The target was MJ1514, a putative gamma-glutamylcyclotransferase from Methanocaldococcus jannaschii. Its binding site consisted mostly of loops, with contributions from helices and strands, and combined tyrosines and other hydrophobic side chains with several acidic ones.

Target sequence: MEYVFVYGSLRKGFWNHEPYLKNSKFIGKGKTKEKYAMYVNIIPYVVENEKISHIVGEVYEVDEKTLKRIDCLEGHPDYYRRKKVSIILDSGKEIEAWLYFYPESCGILVESGDYKDYRG

The starting design, a 72-residue helical minibinder: DKEFIKKIREYAKKQKKIFKNPSHVAFHLQKYVGFLNQEIYQKISEDFEELKKKYIKKGDIEKLIELIEKAQ

All structures and effects on binding described here were predicted by computation, and none was measured.

At the start, the binder's second helix supplied most of the interface. Its Ser23, His24, Phe27 and His28 met a group of target tyrosines (Tyr45, Tyr79, Tyr80 and Tyr102), Lys31 paired with target Glu74, and Tyr32 and Phe35 rested against target Ile42. The first and third helices added flanking contacts. Each step applied one or more replacements to the current lead, meaning the best design up to that point.

## Step 1: Y11F

Y11F, in the first helix, left predicted affinity essentially unchanged. Binder Tyr11 had rested against target Ile42, whereas phenylalanine only grazed that residue and Asn41. The tyrosine hydroxyl therefore appeared to contribute little, and the starting design remained the current lead.

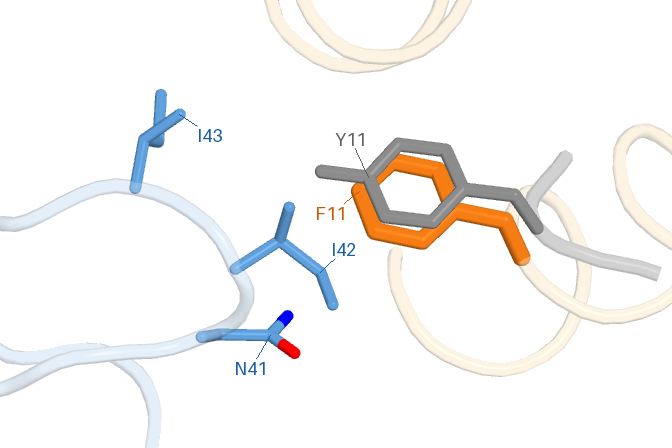
Y11F is shown with the old side chain in gray, the new one in orange, and target Asn41, Ile42 and Ile43 in blue. The close-ups each come from a single predicted structure, whose polar contacts are dashed; the text follows the consensus of the predictions, so the two can differ.

## Step 2: F27H/S45Q

With F27H/S45Q, predicted affinity stayed about level, and the pair was not kept. Binder Phe27 had lain against target Glu74, Gly75, Tyr79 and Tyr80. The smaller, more polar histidine retained Glu74 and Tyr79 and hydrogen-bonded to the Glu74 backbone, while binder Gln45, in the third helix, brushed target Tyr20 and Cys72. New contacts may have offset the lost packing, although the two replacements could not be separated.

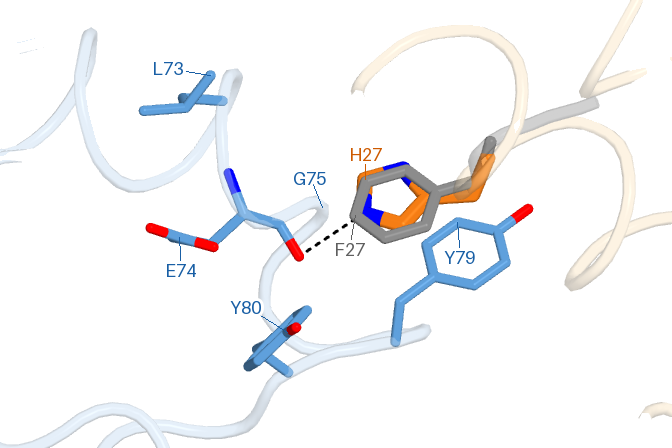
F27H is shown with target Leu73, Glu74, Gly75, Tyr79 and Tyr80.

## Step 3: F27M/G34E

The second-helix pair F27M/G34E gave a poorer predicted binder and was discarded. The complex could not be modelled reliably, so its contacts were unknown. Methionine removed the ring that had met target Tyr79 and Tyr80, and glutamate added bulk and charge where binder Gly34 had lain near target Trp15. Either could have been responsible.

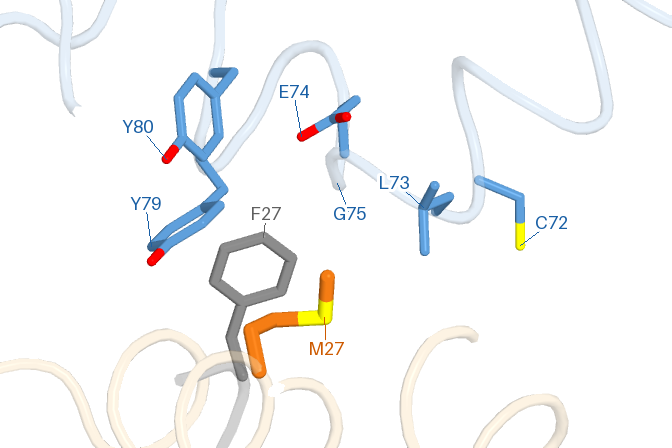
F27M is shown beside target Cys72 to Gly75, Tyr79 and Tyr80.

## Step 4: F27Y/Q42I

Predicted affinity rose with F27Y/Q42I, which became the current lead. Binder Tyr27 kept the ring contacts with target Glu74, Tyr79 and Tyr80 and added hydrogen bonds to the backbone of Leu73 and Glu74. In the third helix, Gln42 had skimmed target Pro19 and Tyr20, whereas isoleucine made no lasting contact. Binder Ile56 also reached target Tyr79. The hydrogen bonds offered a plausible explanation, but this step isolated neither replacement.

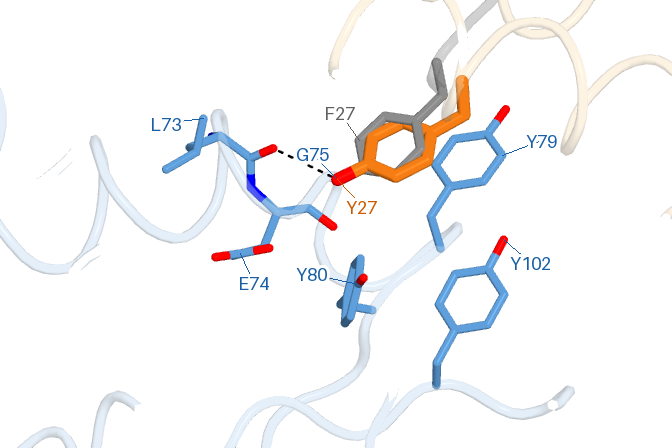
F27Y is shown among target Leu73 to Gly75, Tyr79, Tyr80 and Tyr102.

## Step 5: S23L/H24V

After S23L/H24V, at the start of the second helix, predicted affinity fell sharply, and the current lead stood. Binder Ser23 had hydrogen-bonded to target Tyr79, while His24 had touched both Tyr79 and Tyr102 and hydrogen-bonded to the latter. The variant had no dependable placement on the target. Leucine and valine side chains cannot form hydrogen bonds, which suggested that at least one of these polar contacts mattered.

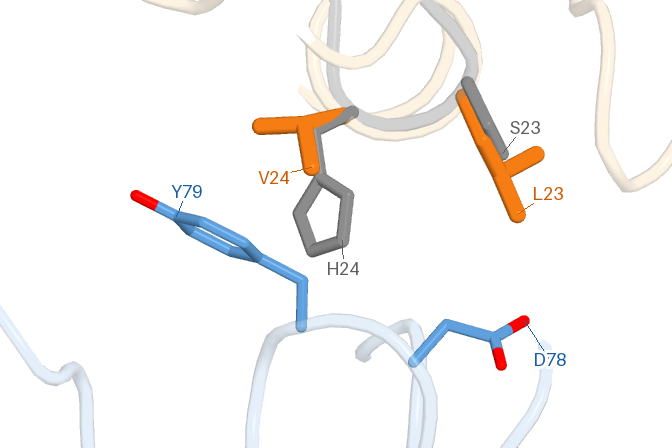
S23L/H24V is shown with target Asp78 and Tyr79, with the old binder superimposed on the new pose.

## Step 6: K31M

Predicted affinity was lower with K31M, so lysine was retained. Binder Lys31, in the second helix, had leaned on target Ile43 and formed a salt bridge with Glu74. Methionine preserved the Ile43 contact and reached target Leu73, but had no charge to offer Glu74. The added hydrophobic contact apparently did not compensate for the ion pair.

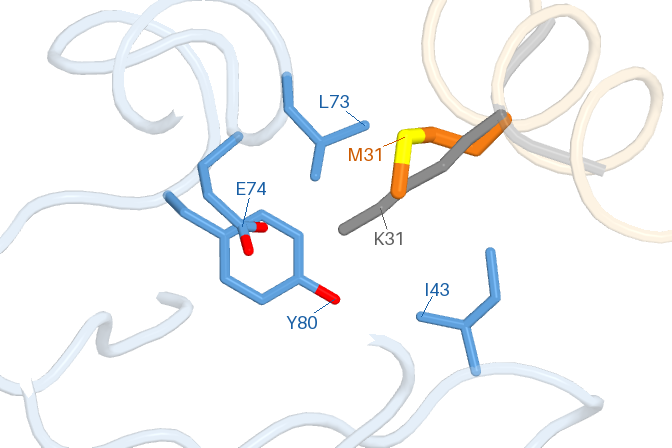
K31M is shown with target Ile43, Leu73, Glu74 and Tyr80.

## Step 7: H24R

H24R produced a much poorer predicted binder and was dropped. No trustworthy arrangement of the complex emerged for comparison with the contacts of binder His24 at target Tyr79 and Tyr102. Because arginine can also donate hydrogen bonds, the result suggested that the compact histidine ring mattered along with its polarity.

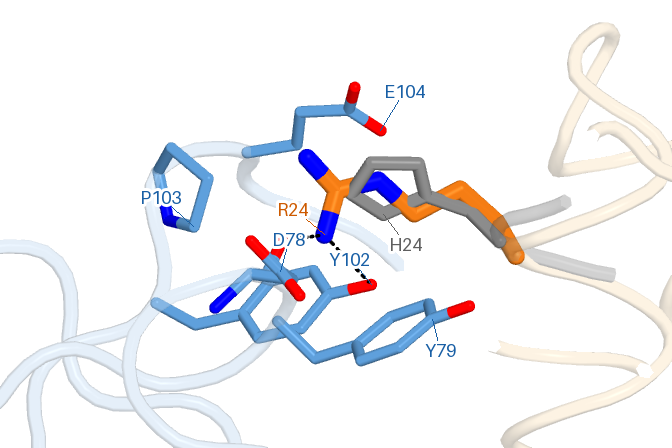
H24R is shown near target Asp78, Tyr79 and Tyr102 to Glu104.

## Step 8: S45M

S45M made a better predicted binder and was carried forward. Binder Ser45 had made no persistent contact, and methionine only just reached target Tyr20. The binder shifted, however: His24 gained a hydrogen bond to the backbone of target Asp78, and His28 met target Asn41. In exchange, binder Ile18, Phe19 and Ser23 lost their respective contacts with target Cys106, Glu104 and Tyr79. The methionine's own contact did not explain the gain, which may have come from the repositioning.

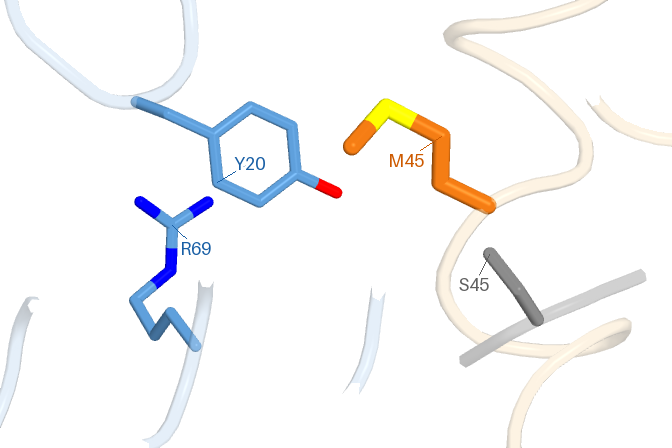
S45M is shown with target Tyr20 and Arg69.

## Step 9: Y27F/H28E

Predicted affinity was far lower for Y27F/H28E, and the pair was set aside. In the current lead, binder Tyr27 lay against target Gly75 and Tyr79, while His28 touched target Asn41 and Tyr45 and hydrogen-bonded to Tyr45. The variant could not be positioned with any certainty. It had lost a hydroxyl at one position and exchanged a ring for a flexible acid at the next, and this step alone could not apportion the effect.

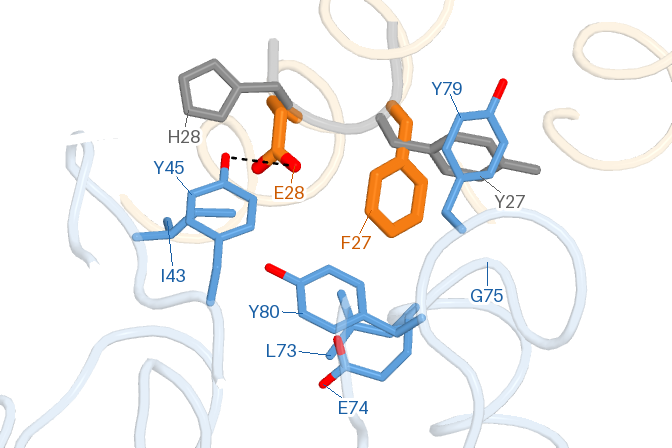
Y27F/H28E is shown with target Ile43, Tyr45, Leu73 to Gly75, Tyr79 and Tyr80.

## Step 10: H28D/I42Q/F48Y

With H28D/I42Q/F48Y, predicted affinity rose greatly, and all three replacements entered the current lead. Binder Asp28 gave up the histidine's packing but hydrogen-bonded to both target Tyr45 and Tyr79, a natural role for a carboxylate facing tyrosine hydroxyls. The restored binder Gln42 lightly touched target Pro19, Tyr20 and Arg69. In the fourth helix, Tyr48 settled against target Cys72, where phenylalanine had made no stable contact.

Elsewhere, binder Ile18 regained target Cys106, and Tyr27 engaged target Asp78. No single replacement could be credited with the improvement.

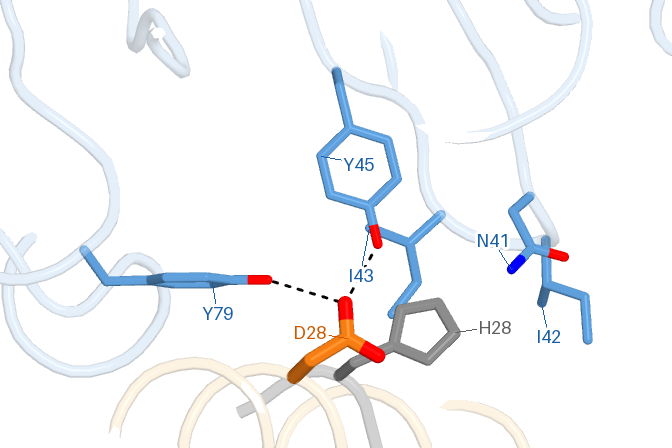
H28D is shown with target Asn41 to Ile43, Tyr45 and Tyr79.

## Step 11: F35S

The F35S variant was probably a poorer predicted binder and was not adopted. Binder Phe35, in the second helix, had spanned target Trp15 and Ile42, whereas serine reached only Trp15. Hydrogen bonds appeared from binder Lys14 to target Asn41 and from binder Tyr41 to target Tyr20, but they may not have made up for the reduced cover of this hydrophobic patch.

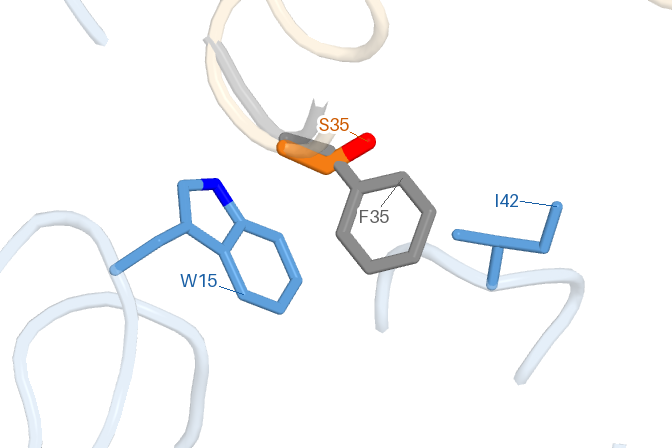
F35S is shown with target Trp15 and Ile42.

## Step 12: D28E

Predicted affinity fell with D28E, so aspartate stayed. Glutamate preserved the hydrogen bonds to target Tyr45 and Tyr79 and added packing against both, and binder Gln30 and Lys31 gained contacts too. However, binder Tyr27 lost target Asp78, and Ile18 lost target Cys106. The extra methylene may have forced an unfavorable adjustment across the interface, suggesting that length mattered even with the charge conserved.

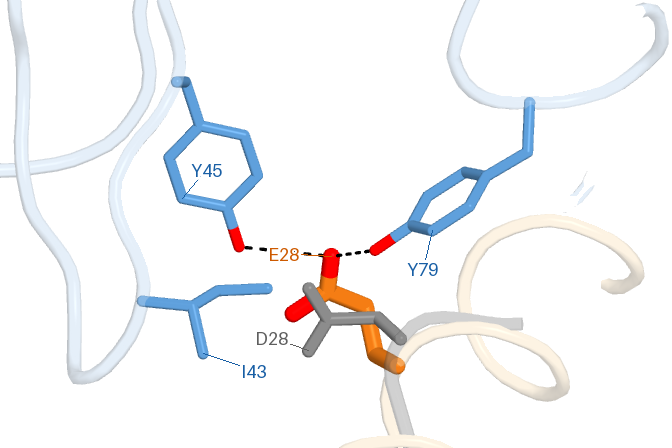
D28E is shown beside target Ile43, Tyr45 and Tyr79.

## Step 13: H24R

Applied to the newer current lead, H24R lowered predicted affinity and was rejected. This time arginine could be placed, keeping the hydrogen bond to target Tyr102 and forming a salt bridge with Glu104. It lacked the histidine's packing against target Tyr79 and Tyr102 and its bond to the Asp78 backbone, and binder Tyr27 and Asp28 also lost contacts. As in step 7, the fit of the ring seemed more valuable than an added charge.

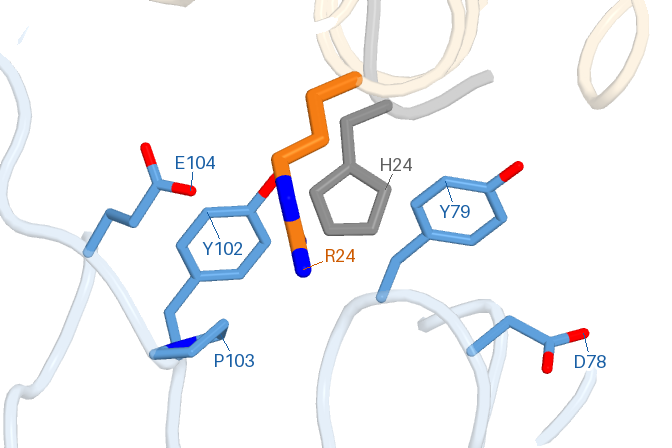
H24R is shown with target Asp78, Tyr79, Tyr102, Pro103 and Glu104.

## Step 14: D28F

D28F yielded a poorer predicted binder, leaving the current lead in place. Phenylalanine lay against target Asn41, Ile42 and Ile43, but the aspartate's hydrogen bonds to Tyr45 and Tyr79 were gone, as was the contact of binder Ile18 with target Cys106. Together with step 12, this suggested that the position suited a short hydrogen-bond acceptor better than added bulk.

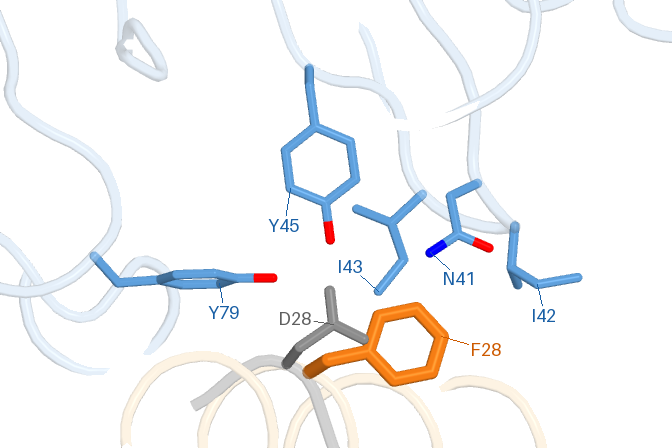
D28F is shown among target Asn41 to Ile43, Tyr45 and Tyr79.

## Step 15: Y27F

Predicted affinity was higher with Y27F alone, and this variant became the current lead. Binder Tyr27 had touched target Gly75, Asp78 and Tyr79, hydrogen-bonding to Asp78. Phenylalanine instead nestled against Glu74, Gly75, Tyr79 and Tyr80. Binder Lys52 now formed a salt bridge with target Asp78, and binder Ser23 and Ile56 regained target Tyr79, although His24, Asp28 and Lys31 shed some contacts.

Removing the hydroxyl may have seated the ring better and freed Asp78 for the lysine. The result also pointed to H28E as the likelier liability in step 9, and suggested that any benefit of tyrosine in step 4 depended on the surrounding sequence.

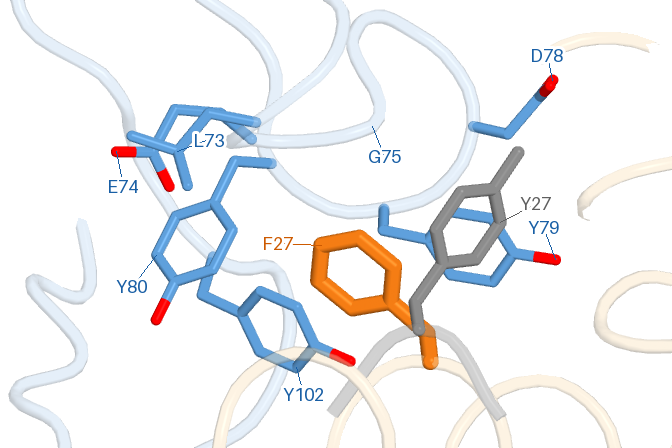
Y27F is shown with target Leu73 to Gly75, Asp78 to Tyr80, and Tyr102.

## Step 16: F35K

F35K caused a steep fall in predicted affinity and was not retained. Binder Phe35 had covered target Trp15 and Ile42, and with lysine no credible binding geometry was found. A charged side chain was presumably a poor match for that nonpolar surface, in line with the more tentative result for serine.

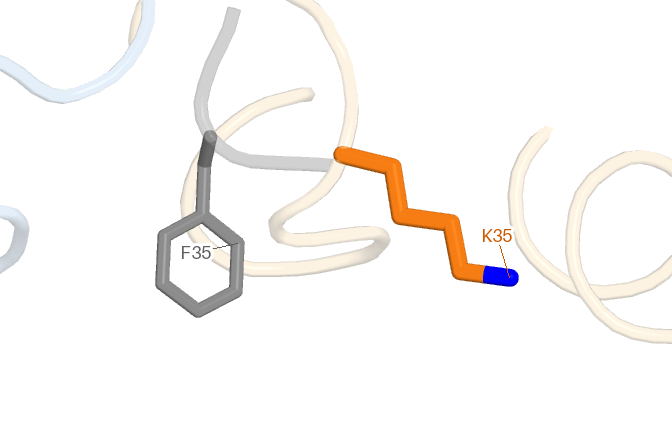
F35K is shown with the old binder superimposed on the new pose.

## Step 17: F27M

With F27M alone, the design was a far poorer predicted binder, so phenylalanine was kept. The modelled complex was too uncertain to show what became of the ring's contacts with target Glu74, Gly75, Tyr79 and Tyr80. Methionine is hydrophobic but flexible, so the loss suggested a need for a flat, rigid ring, consistent with step 3.

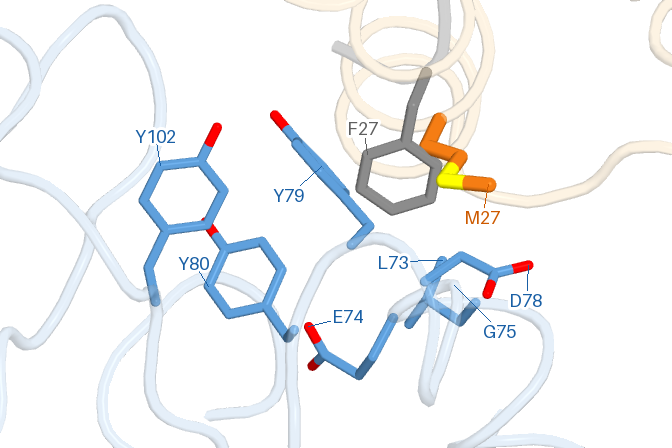
F27M is shown near target Leu73 to Gly75, Asp78 to Tyr80, and Tyr102.

## Step 18: F27H

Predicted affinity fell when F27H was made on its own, and the current lead was unchanged. Like phenylalanine, histidine lay against target Glu74, Tyr79 and Tyr80, and it added hydrogen bonds to the backbone of Glu74 and Gly75. Packing against Gly75 was lost, as was that of binder Lys57 against target Asp78. Burying a more polar ring may have cost more than the bonds returned here. The neutral result in step 2 had involved a different background and an accompanying replacement.

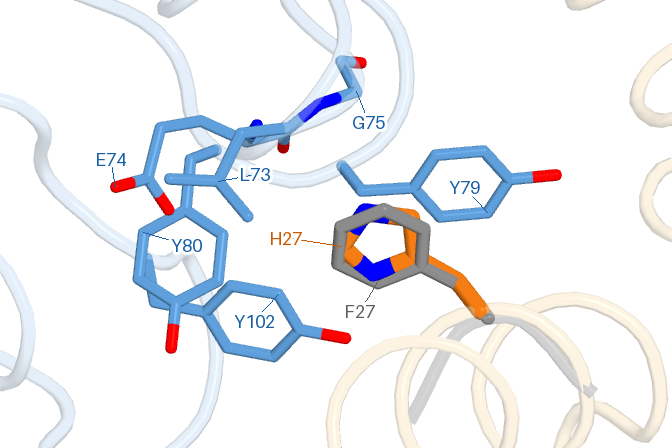
F27H is shown with target Leu73 to Gly75, Tyr79, Tyr80 and Tyr102.

## The final design and the target's preferences

The best design came from step 15 and was a far better predicted binder than the start, with a confidently modelled interface. It differed from the start by H28D/S45M/F48Y, since positions 27 and 42 had returned to their original residues.

Final sequence: DKEFIKKIREYAKKQKKIFKNPSHVAFDLQKYVGFLNQEIYQKIMEDYEELKKKYIKKGDIEKLIELIEKAQ

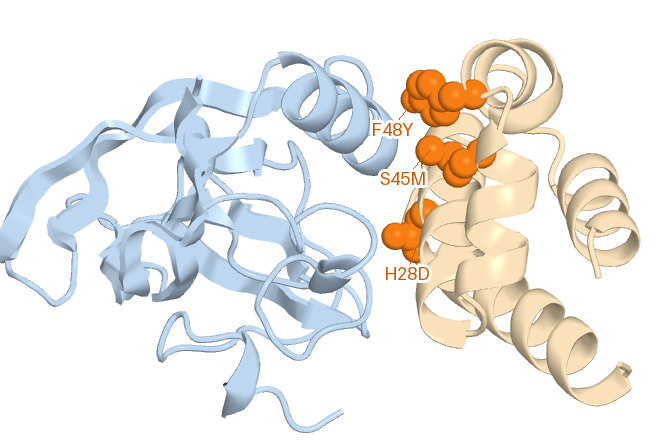
The final complex is shown with the target in pale blue, the binder in pale orange, and side chains that differ from the start as orange spheres.

The predictions favored an interface carried by the binder's second helix. At position 27 they preferred an aromatic ring against target Glu74, Gly75, Tyr79 and Tyr80, with phenylalanine best in the final context. They also favored Phe35 over target Trp15 and Ile42, and a positive Lys31 opposite target Glu74. Compact polar side chains suited the target's tyrosine hydroxyls: binder Ser23 at Tyr79, His24 at Tyr102 and Asp28 at Tyr45, although Ser23 was never tested alone. Outside that helix, binder Met45 and Tyr48 both met target Cys72, with only the methionine's benefit isolated, and position 11 accepted either tyrosine or phenylalanine.

The predictions argued against methionine at binder positions 27 and 31, arginine at 24, aliphatic residues at 23 and 24 together, a longer acid or a phenyl ring at 28, and lysine or probably serine at 35. Extra hydrogen bonds or salt bridges did not reliably raise predicted affinity when they came at the expense of a well-fitted ring.